# Substitutions in a minibinder against an EVE domain protein

A tyrosine projects from a helix of the target, an EVE domain-containing protein from candidate-phylum bacteria, beside a loop bearing leucine, arginine and proline side chains. The starting design, a 94-residue minibinder, met this site mainly through its first and fourth helices. Nothing was tested at the bench, and all structures and effects on binding described here were computed.

Target sequence: MPQTFLAKTEPSSFSISDFVRDQITPWDGVHNYQAINVIKTWSIGDIVLIYHSVKEAQIVGIAQVVTQPIPNLGDLRPSVVADLRLLRVLEPSEYVTIKQVKASGLFDDWYLVKQSRLSVMPVPDNFLTWLGNFWLPESLSCLPKITSASGLTNSPKTN

Starting binder sequence: MSNENLSPEEAQEGMVEFLKEASVSLGADYFTDEQDRELSELIDELENAKTNDERIAALRKLVDFLEKHPGDPELGKFILQNLRLNIDYLERQQ

Predicted starting complex, target first:
Amino acid sequence: MPQTFLAKTEPSSFSISDFVRDQITPWDGVHNYQAINVIKTWSIGDIVLIYHSVKEAQIVGIAQVVTQPIPNLGDLRPSVVADLRLLRVLEPSEYVTIKQVKASGLFDDWYLVKQSRLSVMPVPDNFLTWLGNFWLPESLSCLPKITSASGLTNSPKTN
Amino acid sequence: MSNENLSPEEAQEGMVEFLKEASVSLGADYFTDEQDRELSELIDELENAKTNDERIAALRKLVDFLEKHPGDPELGKFILQNLRLNIDYLERQQ
Repeated sequence: MPQTFLAKTEPSSFSISDFVRDQITPWDGVHNYQAINVIKTWSIGDIVLIYHSVKEAQIVGIAQVVTQPIPNLGDLRPSVVADLRLLRVLEPSEYVTIKQVKASGLFDDWYLVKQSRLSVMPVPDNFLTWLGNFWLPESLSCLPKITSASGLTNSPKTN
Repeated sequence: MSNENLSPEEAQEGMVEFLKEASVSLGADYFTDEQDRELSELIDELENAKTNDERIAALRKLVDFLEKHPGDPELGKFILQNLRLNIDYLERQQ
């Protein structure tokens, strides 16, 4: 089953516009031990939400893991790397900011709220459901379906 | 993005930072208290190195330690790969 993660990037270093230009990019330069351990858990097909950090502090795009994470032997600092493919650029009406996430009061235990310095993290299922309040159906279709214990799929709400 | 033009000082700082964070997981369930202390002292030796010769010597001691005491197999392998990469880099600076 594909999992969903969130990865932060400073737009001045690598923006969603740069990602549109490149279409596939190595996700490198991650040196924090906790973040490295998260990337090591990526599988091909996993979804990665792209978050613009610093001033914008918001989710701006959707990407997919397309290579297995491996040690980055081009980096003298210990790190791992995998390639991400851009799936979708969100419309401005779909942007979800850290302020909105915090104001909801629903995600206080999630690393995006608890550890502002962590740059790669898993996304909890209740957040994926919550995105249905903001995202267009085309964007929601990029997310993996949430399967209940009875084997039924739960789709995010549309409209 | 990766920084292929890191100075020896920057590479040293990055390696020390990683080792300090990873050493707990590396040694948990694997190292005796004495081995944990020895690893900590070797990391401090790398941190205090000021010349490339000192950096290489400290890195080689860390390689020797992990070859004798691998710790967590997957993490130990990852660390060894990175230590050897740094030794190769520094030797090319000479």

Each design made one substitution in the binder and was compared with the parent, the best design up to that point.

## Design 1: G14D

Gly14, in the binder's first helix, only grazed the target's Arg77 and Pro78. With aspartate there, the design was a far poorer predicted binder. Asp14 formed a salt bridge with Arg77, while binder Leu85 lost contact with target Leu76. The ion pair probably could not repay the cost of fitting a charged side chain where glycine had let the loop approach closely.

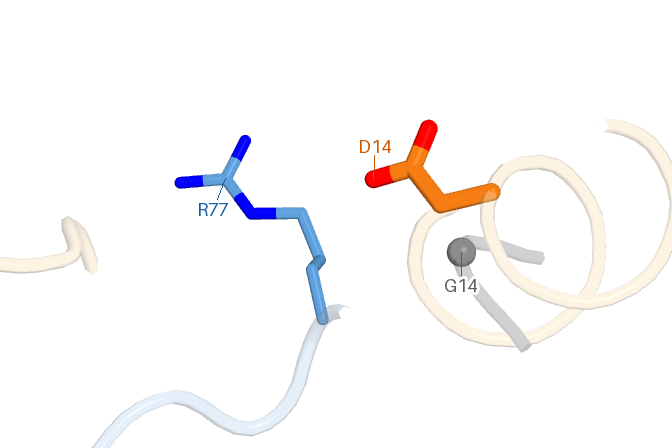
G14D beside target Arg77, with the old side chain in gray, the new one in orange and target residues in blue. Only one of the repeated predictions is pictured each time, with dashes for its possible hydrogen bonds; a bond that most other predictions lack is treated as absent in the text.

## Design 2: Y89F

Tyr89, in the binder's fourth helix, rested against target Leu76. Removing its hydroxyl left predicted binding about the same. Phe89 kept the contact, which suggests that the ring was the useful part. Elsewhere, binder Glu21 lost its hydrogen bond to the backbone of target Tyr33.

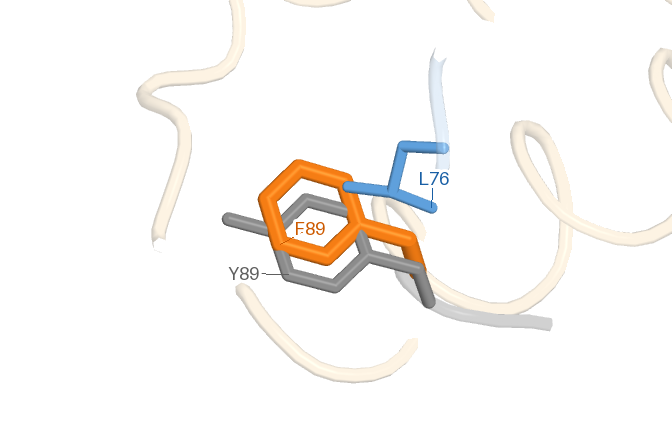
Y89F and target Leu76.

## Design 3: E21Y

Glu21 of the first helix lay against target Tyr33 and hydrogen-bonded to its backbone. The tyrosine variant was a poorer predicted binder. Tyr21 still touched Tyr33 but made no hydrogen bond. Since that bond had vanished harmlessly with Y89F, an awkward fit of the bulky ring may also have contributed.

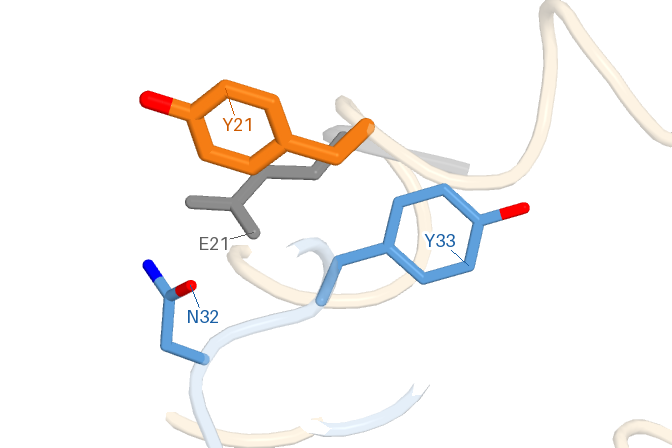
E21Y with target Asn32 and Tyr33.

## Design 4: N86Y

The binder's Asn86, in the fourth helix, formed a hydrogen bond with the backbone of target Leu76. Tyrosine made a much poorer predicted binder, for which no reliable placement on the target emerged. Plausibly, a large ring could not be accommodated where a compact amide had met the loop's main chain.

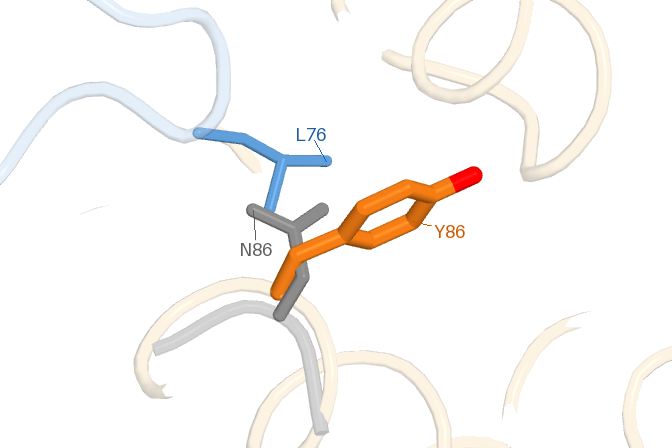
N86Y near target Leu76.

## Design 5: M15K

Met15 reached from the first helix to target Pro78. Replacing it with lysine gave a far poorer predicted binder. Lys15 lay against target Arg77 instead, probably trading a favorable nonpolar contact for the proximity of like charges. Binder Asn82 gained a hydrogen bond to the backbone of target Leu76, but the binder's Leu6 left that leucine and its Glu21 lost the bond to target Tyr33.

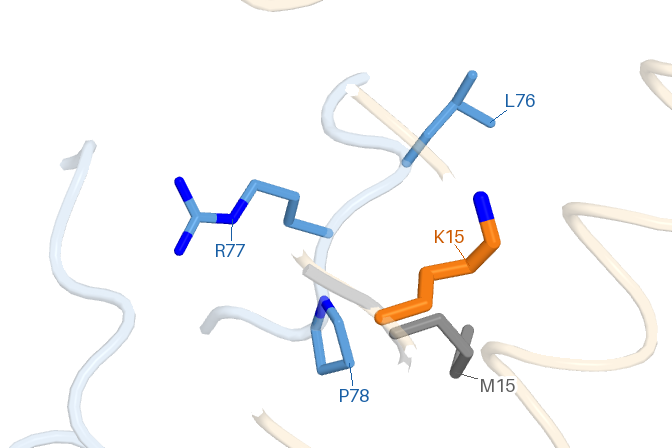
M15K with target Leu76, Arg77 and Pro78.

## Design 6: F18K

Phe18, also in the first helix, sat among the target's Tyr33, Ile36 and Pro78. The lysine variant proved a much poorer predicted binder and could not be positioned with confidence. A flexible, charged chain was presumably ill suited to the hydrophobic surface that the ring had covered.

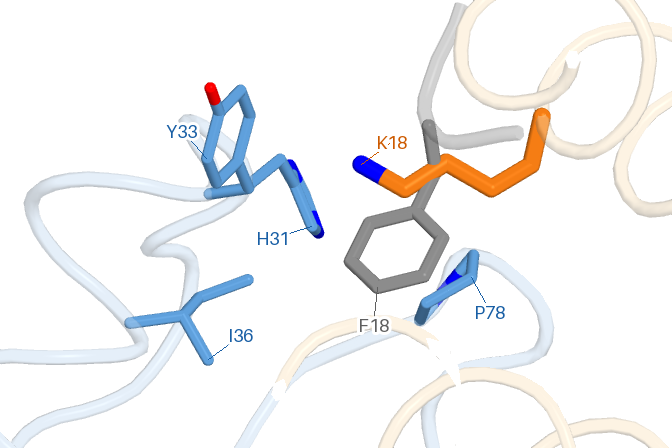
F18K amid target His31, Tyr33, Ile36 and Pro78.

## Design 7: E4D

Glu4, in the binder's N-terminal loop, brushed target Gly74. Shortening it to aspartate made no appreciable difference to predicted binding. Asp4 remained just as peripheral and kept the negative charge, which likely explains the tolerance. Binder Ser25 also came to rest against target Tyr33.

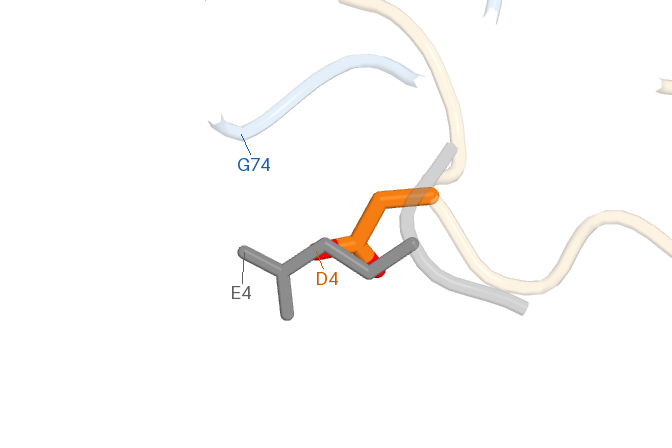
E4D near target Gly74.

## Design 8: A11V

Ala11, early in the first helix, touched target Leu76. Valine yielded a better predicted binder, and this design became the parent. Val11 met the same leucine, although binder Leu85 no longer did. The additional methyl groups probably covered the hydrophobic side chain more snugly.

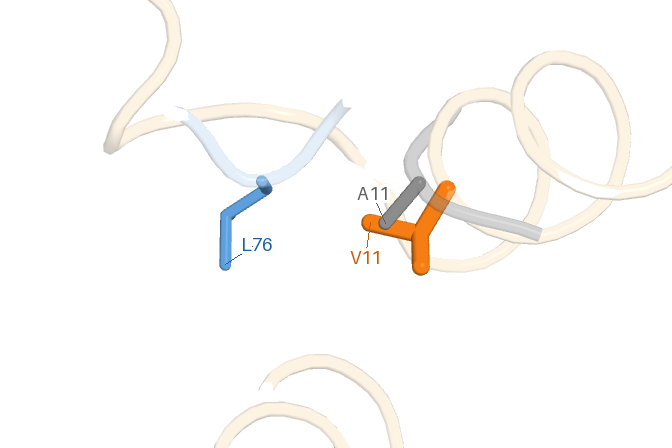
A11V against target Leu76.

## Design 9: N86T

In the parent carrying A11V, binder Asn86 made only glancing contact with target Leu76. The threonine variant was a far poorer predicted binder, with no dependable bound arrangement. So faint an original contact does not explain the size of the loss. Because both a larger and a smaller replacement fared badly, the position may require asparagine's particular shape and hydrogen-bonding geometry.

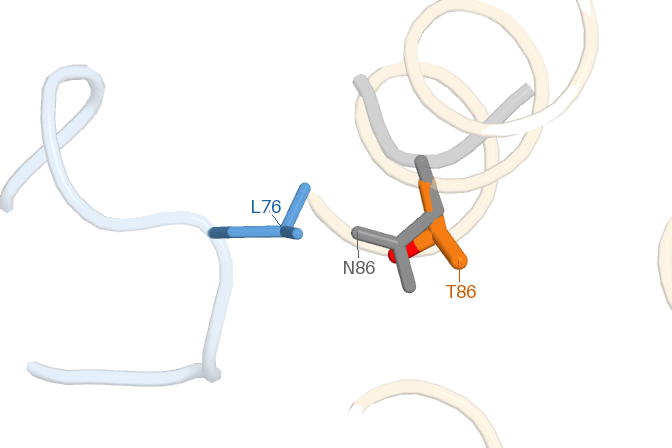
N86T near target Leu76.

## Design 10: N3S

Asn3, in the binder's N-terminal loop, leaned on target Asp75. With serine, the design was neither a better nor a poorer predicted binder. Ser3 gave up that contact and merely skimmed target Leu76, suggesting that this part of the loop contributed little.

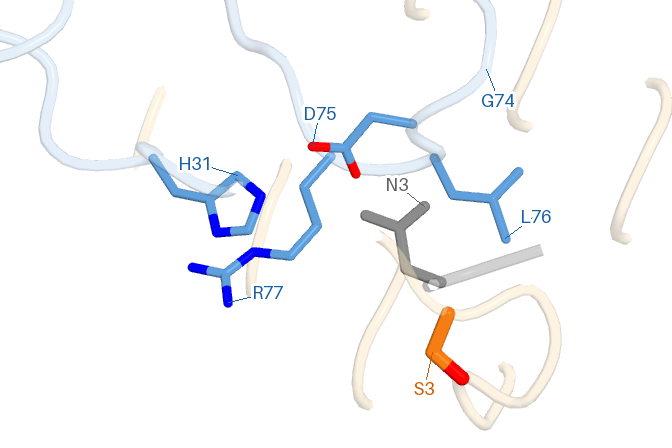
N3S with target His31, Gly74, Asp75, Leu76 and Arg77.

## Design 11: F78L

The binder's Phe78, in the fourth helix, spanned the target's Pro71, Pro78, Ser79 and Val80. Leucine produced a much poorer predicted binder. Leu78 reached only Pro71, so the smaller side chain apparently left much of the patch uncovered. New hydrogen bonds from binder Asn82 to the backbone of target Asp75, Leu76 and Arg77 did not compensate.

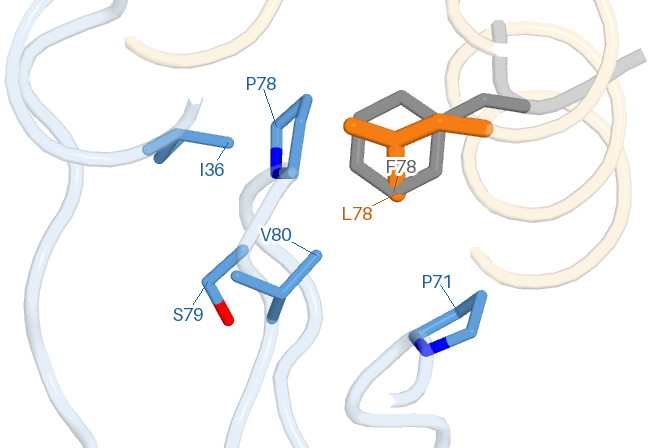
F78L with target Ile36, Pro71, Pro78, Ser79 and Val80.

## Design 12: A22I

Ala22 of the first helix lay against target Tyr33. The design with isoleucine was a far poorer predicted binder. Ile22 still touched the tyrosine, but binder Phe18 lost target Ile36, as though the added bulk had levered the helix away. Hydrogen bonds appeared from binder Glu21 to target Asn32 and from binder Asn82 to the backbone of target Asp75, without offsetting the loss.

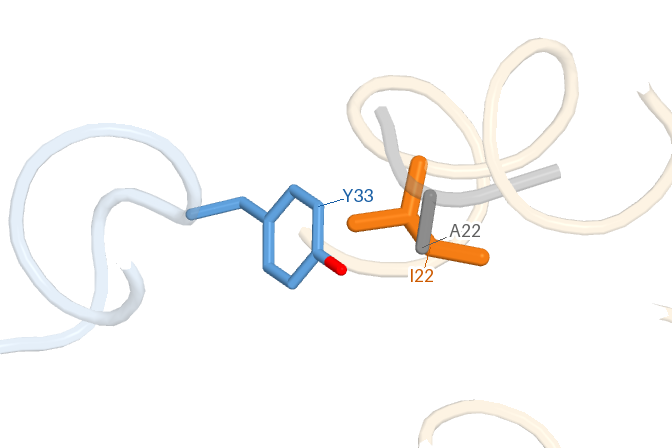
A22I against target Tyr33.

## Design 13: N82F

Asn82, one helical turn beyond the binder's Phe78, contacted target Pro78. Phenylalanine made this a better predicted binder, and the design became the parent, carrying A11V + N82F. Phe82 retained Pro78 and extended to the target's Pro71, Asn72, Leu73 and Arg77. The broad ring probably filled a stretch of loop surface that asparagine had left open. Binder Met1 also gained contact with target Phe14, and binder Phe78 with target Lys40.

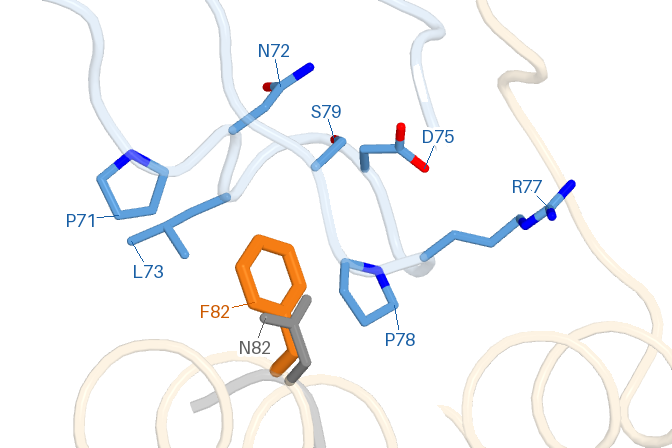
N82F with target Pro71, Asn72, Leu73, Asp75, Arg77, Pro78 and Ser79.

## Design 14: S25F

Ser25, in the first helix, hydrogen-bonded to target Tyr33. Exchanging it for phenylalanine gave a poorer predicted binder. Phe25 rested on the tyrosine but had no hydroxyl to maintain the bond, and the ring contact seems to have been an inadequate replacement. Binder Met1 also parted from target Phe14.

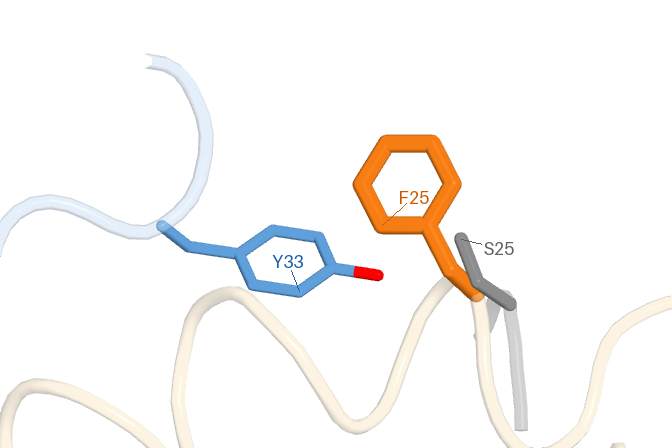
S25F beside target Tyr33.

## Design 15: N52D

Asn52, in the binder's third helix, had no persistent contact with the target. Predicted binding was essentially unchanged by aspartate. Asp52 likewise stayed clear of the interface, where its charge presumably mattered little. The contact between binder Met1 and target Phe14 was lost here too.

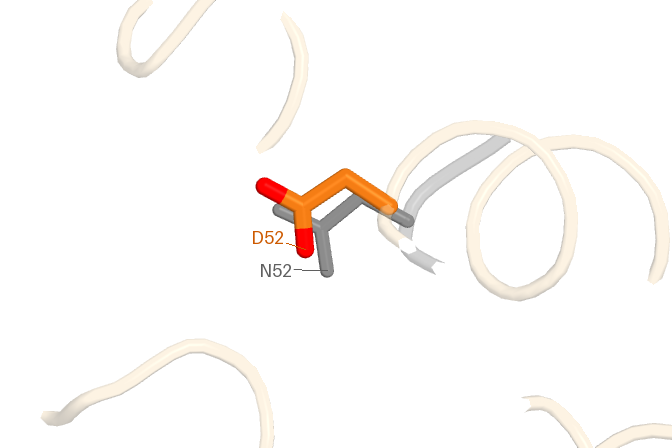
N52D, with no target residue close enough to be drawn.

## Design 16: M1Q

The binder's Met1 lay against the target's Phe14, Trp27 and Asp28. The glutamine variant was about as good a predicted binder as the parent. Gln1 made no lasting contact with the target, which implies that the methionine's contacts, at a probably mobile chain end, had been worth little.

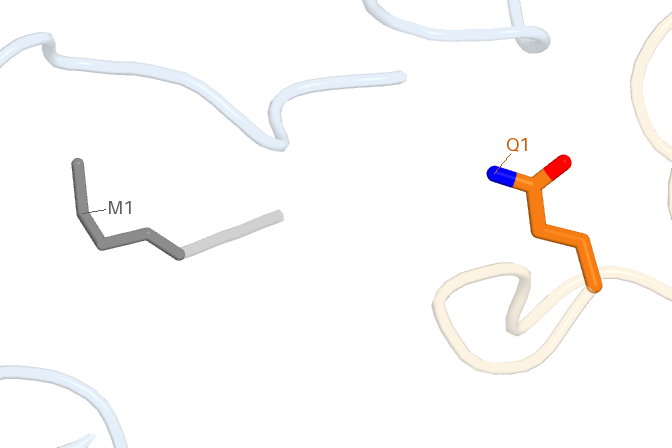
M1Q, with the old binder laid onto the new pose and no target residue close enough to be drawn.

## The final design

The best design overall was A11V + N82F. It was a far better predicted binder than the starting design, and its interface was modelled with confidence.

Final binder sequence: MSNENLSPEEVQEGMVEFLKEASVSLGADYFTDEQDRELSELIDELENAKTNDERIAALRKLVDFLEKHPGDPELGKFILQFLRLNIDYLERQQ

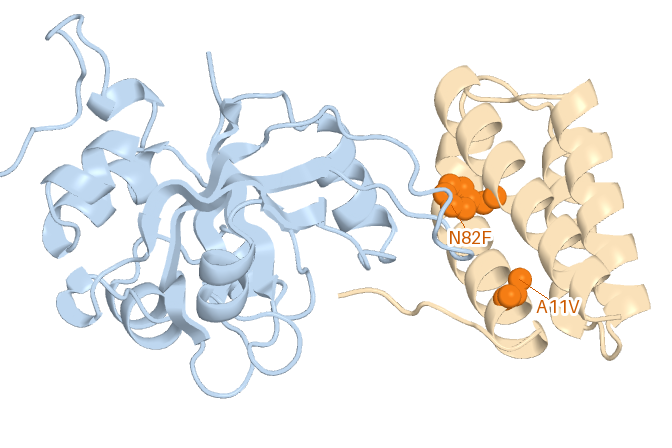
The final complex, with the target in pale blue, the binder in pale orange and the side chains that differ from the start as orange spheres.

## What the target wants from a binder

The predictions favored hydrophobic coverage of the target loop from Pro71 to Val80 and of the neighboring Tyr33 and Ile36. Phenylalanines at binder positions 18, 78 and 82 carried this interface, supported by Met15 against target Pro78. Around target Leu76, valine was preferred to alanine at binder position 11, and either aromatic ring tried at position 89 served.

Polar residues had particular places. Asparagine was favored at binder position 86, which in the final model hydrogen-bonded to the backbone of target Leu76, and serine at position 25, bonded to target Tyr33. Binder Glu17 formed a salt bridge with target Arg77, although it was never varied. The binder's positions 1, 3, 4 and 52 tolerated the substitutions tried.

The predictions disfavored lysine at binder positions 15 and 18, aspartate in place of Gly14, a smaller side chain at position 78, and added bulk at positions 21, 22 and 25 around target Tyr33. New salt bridges and hydrogen bonds did not rescue designs that appeared to disturb the close nonpolar fit.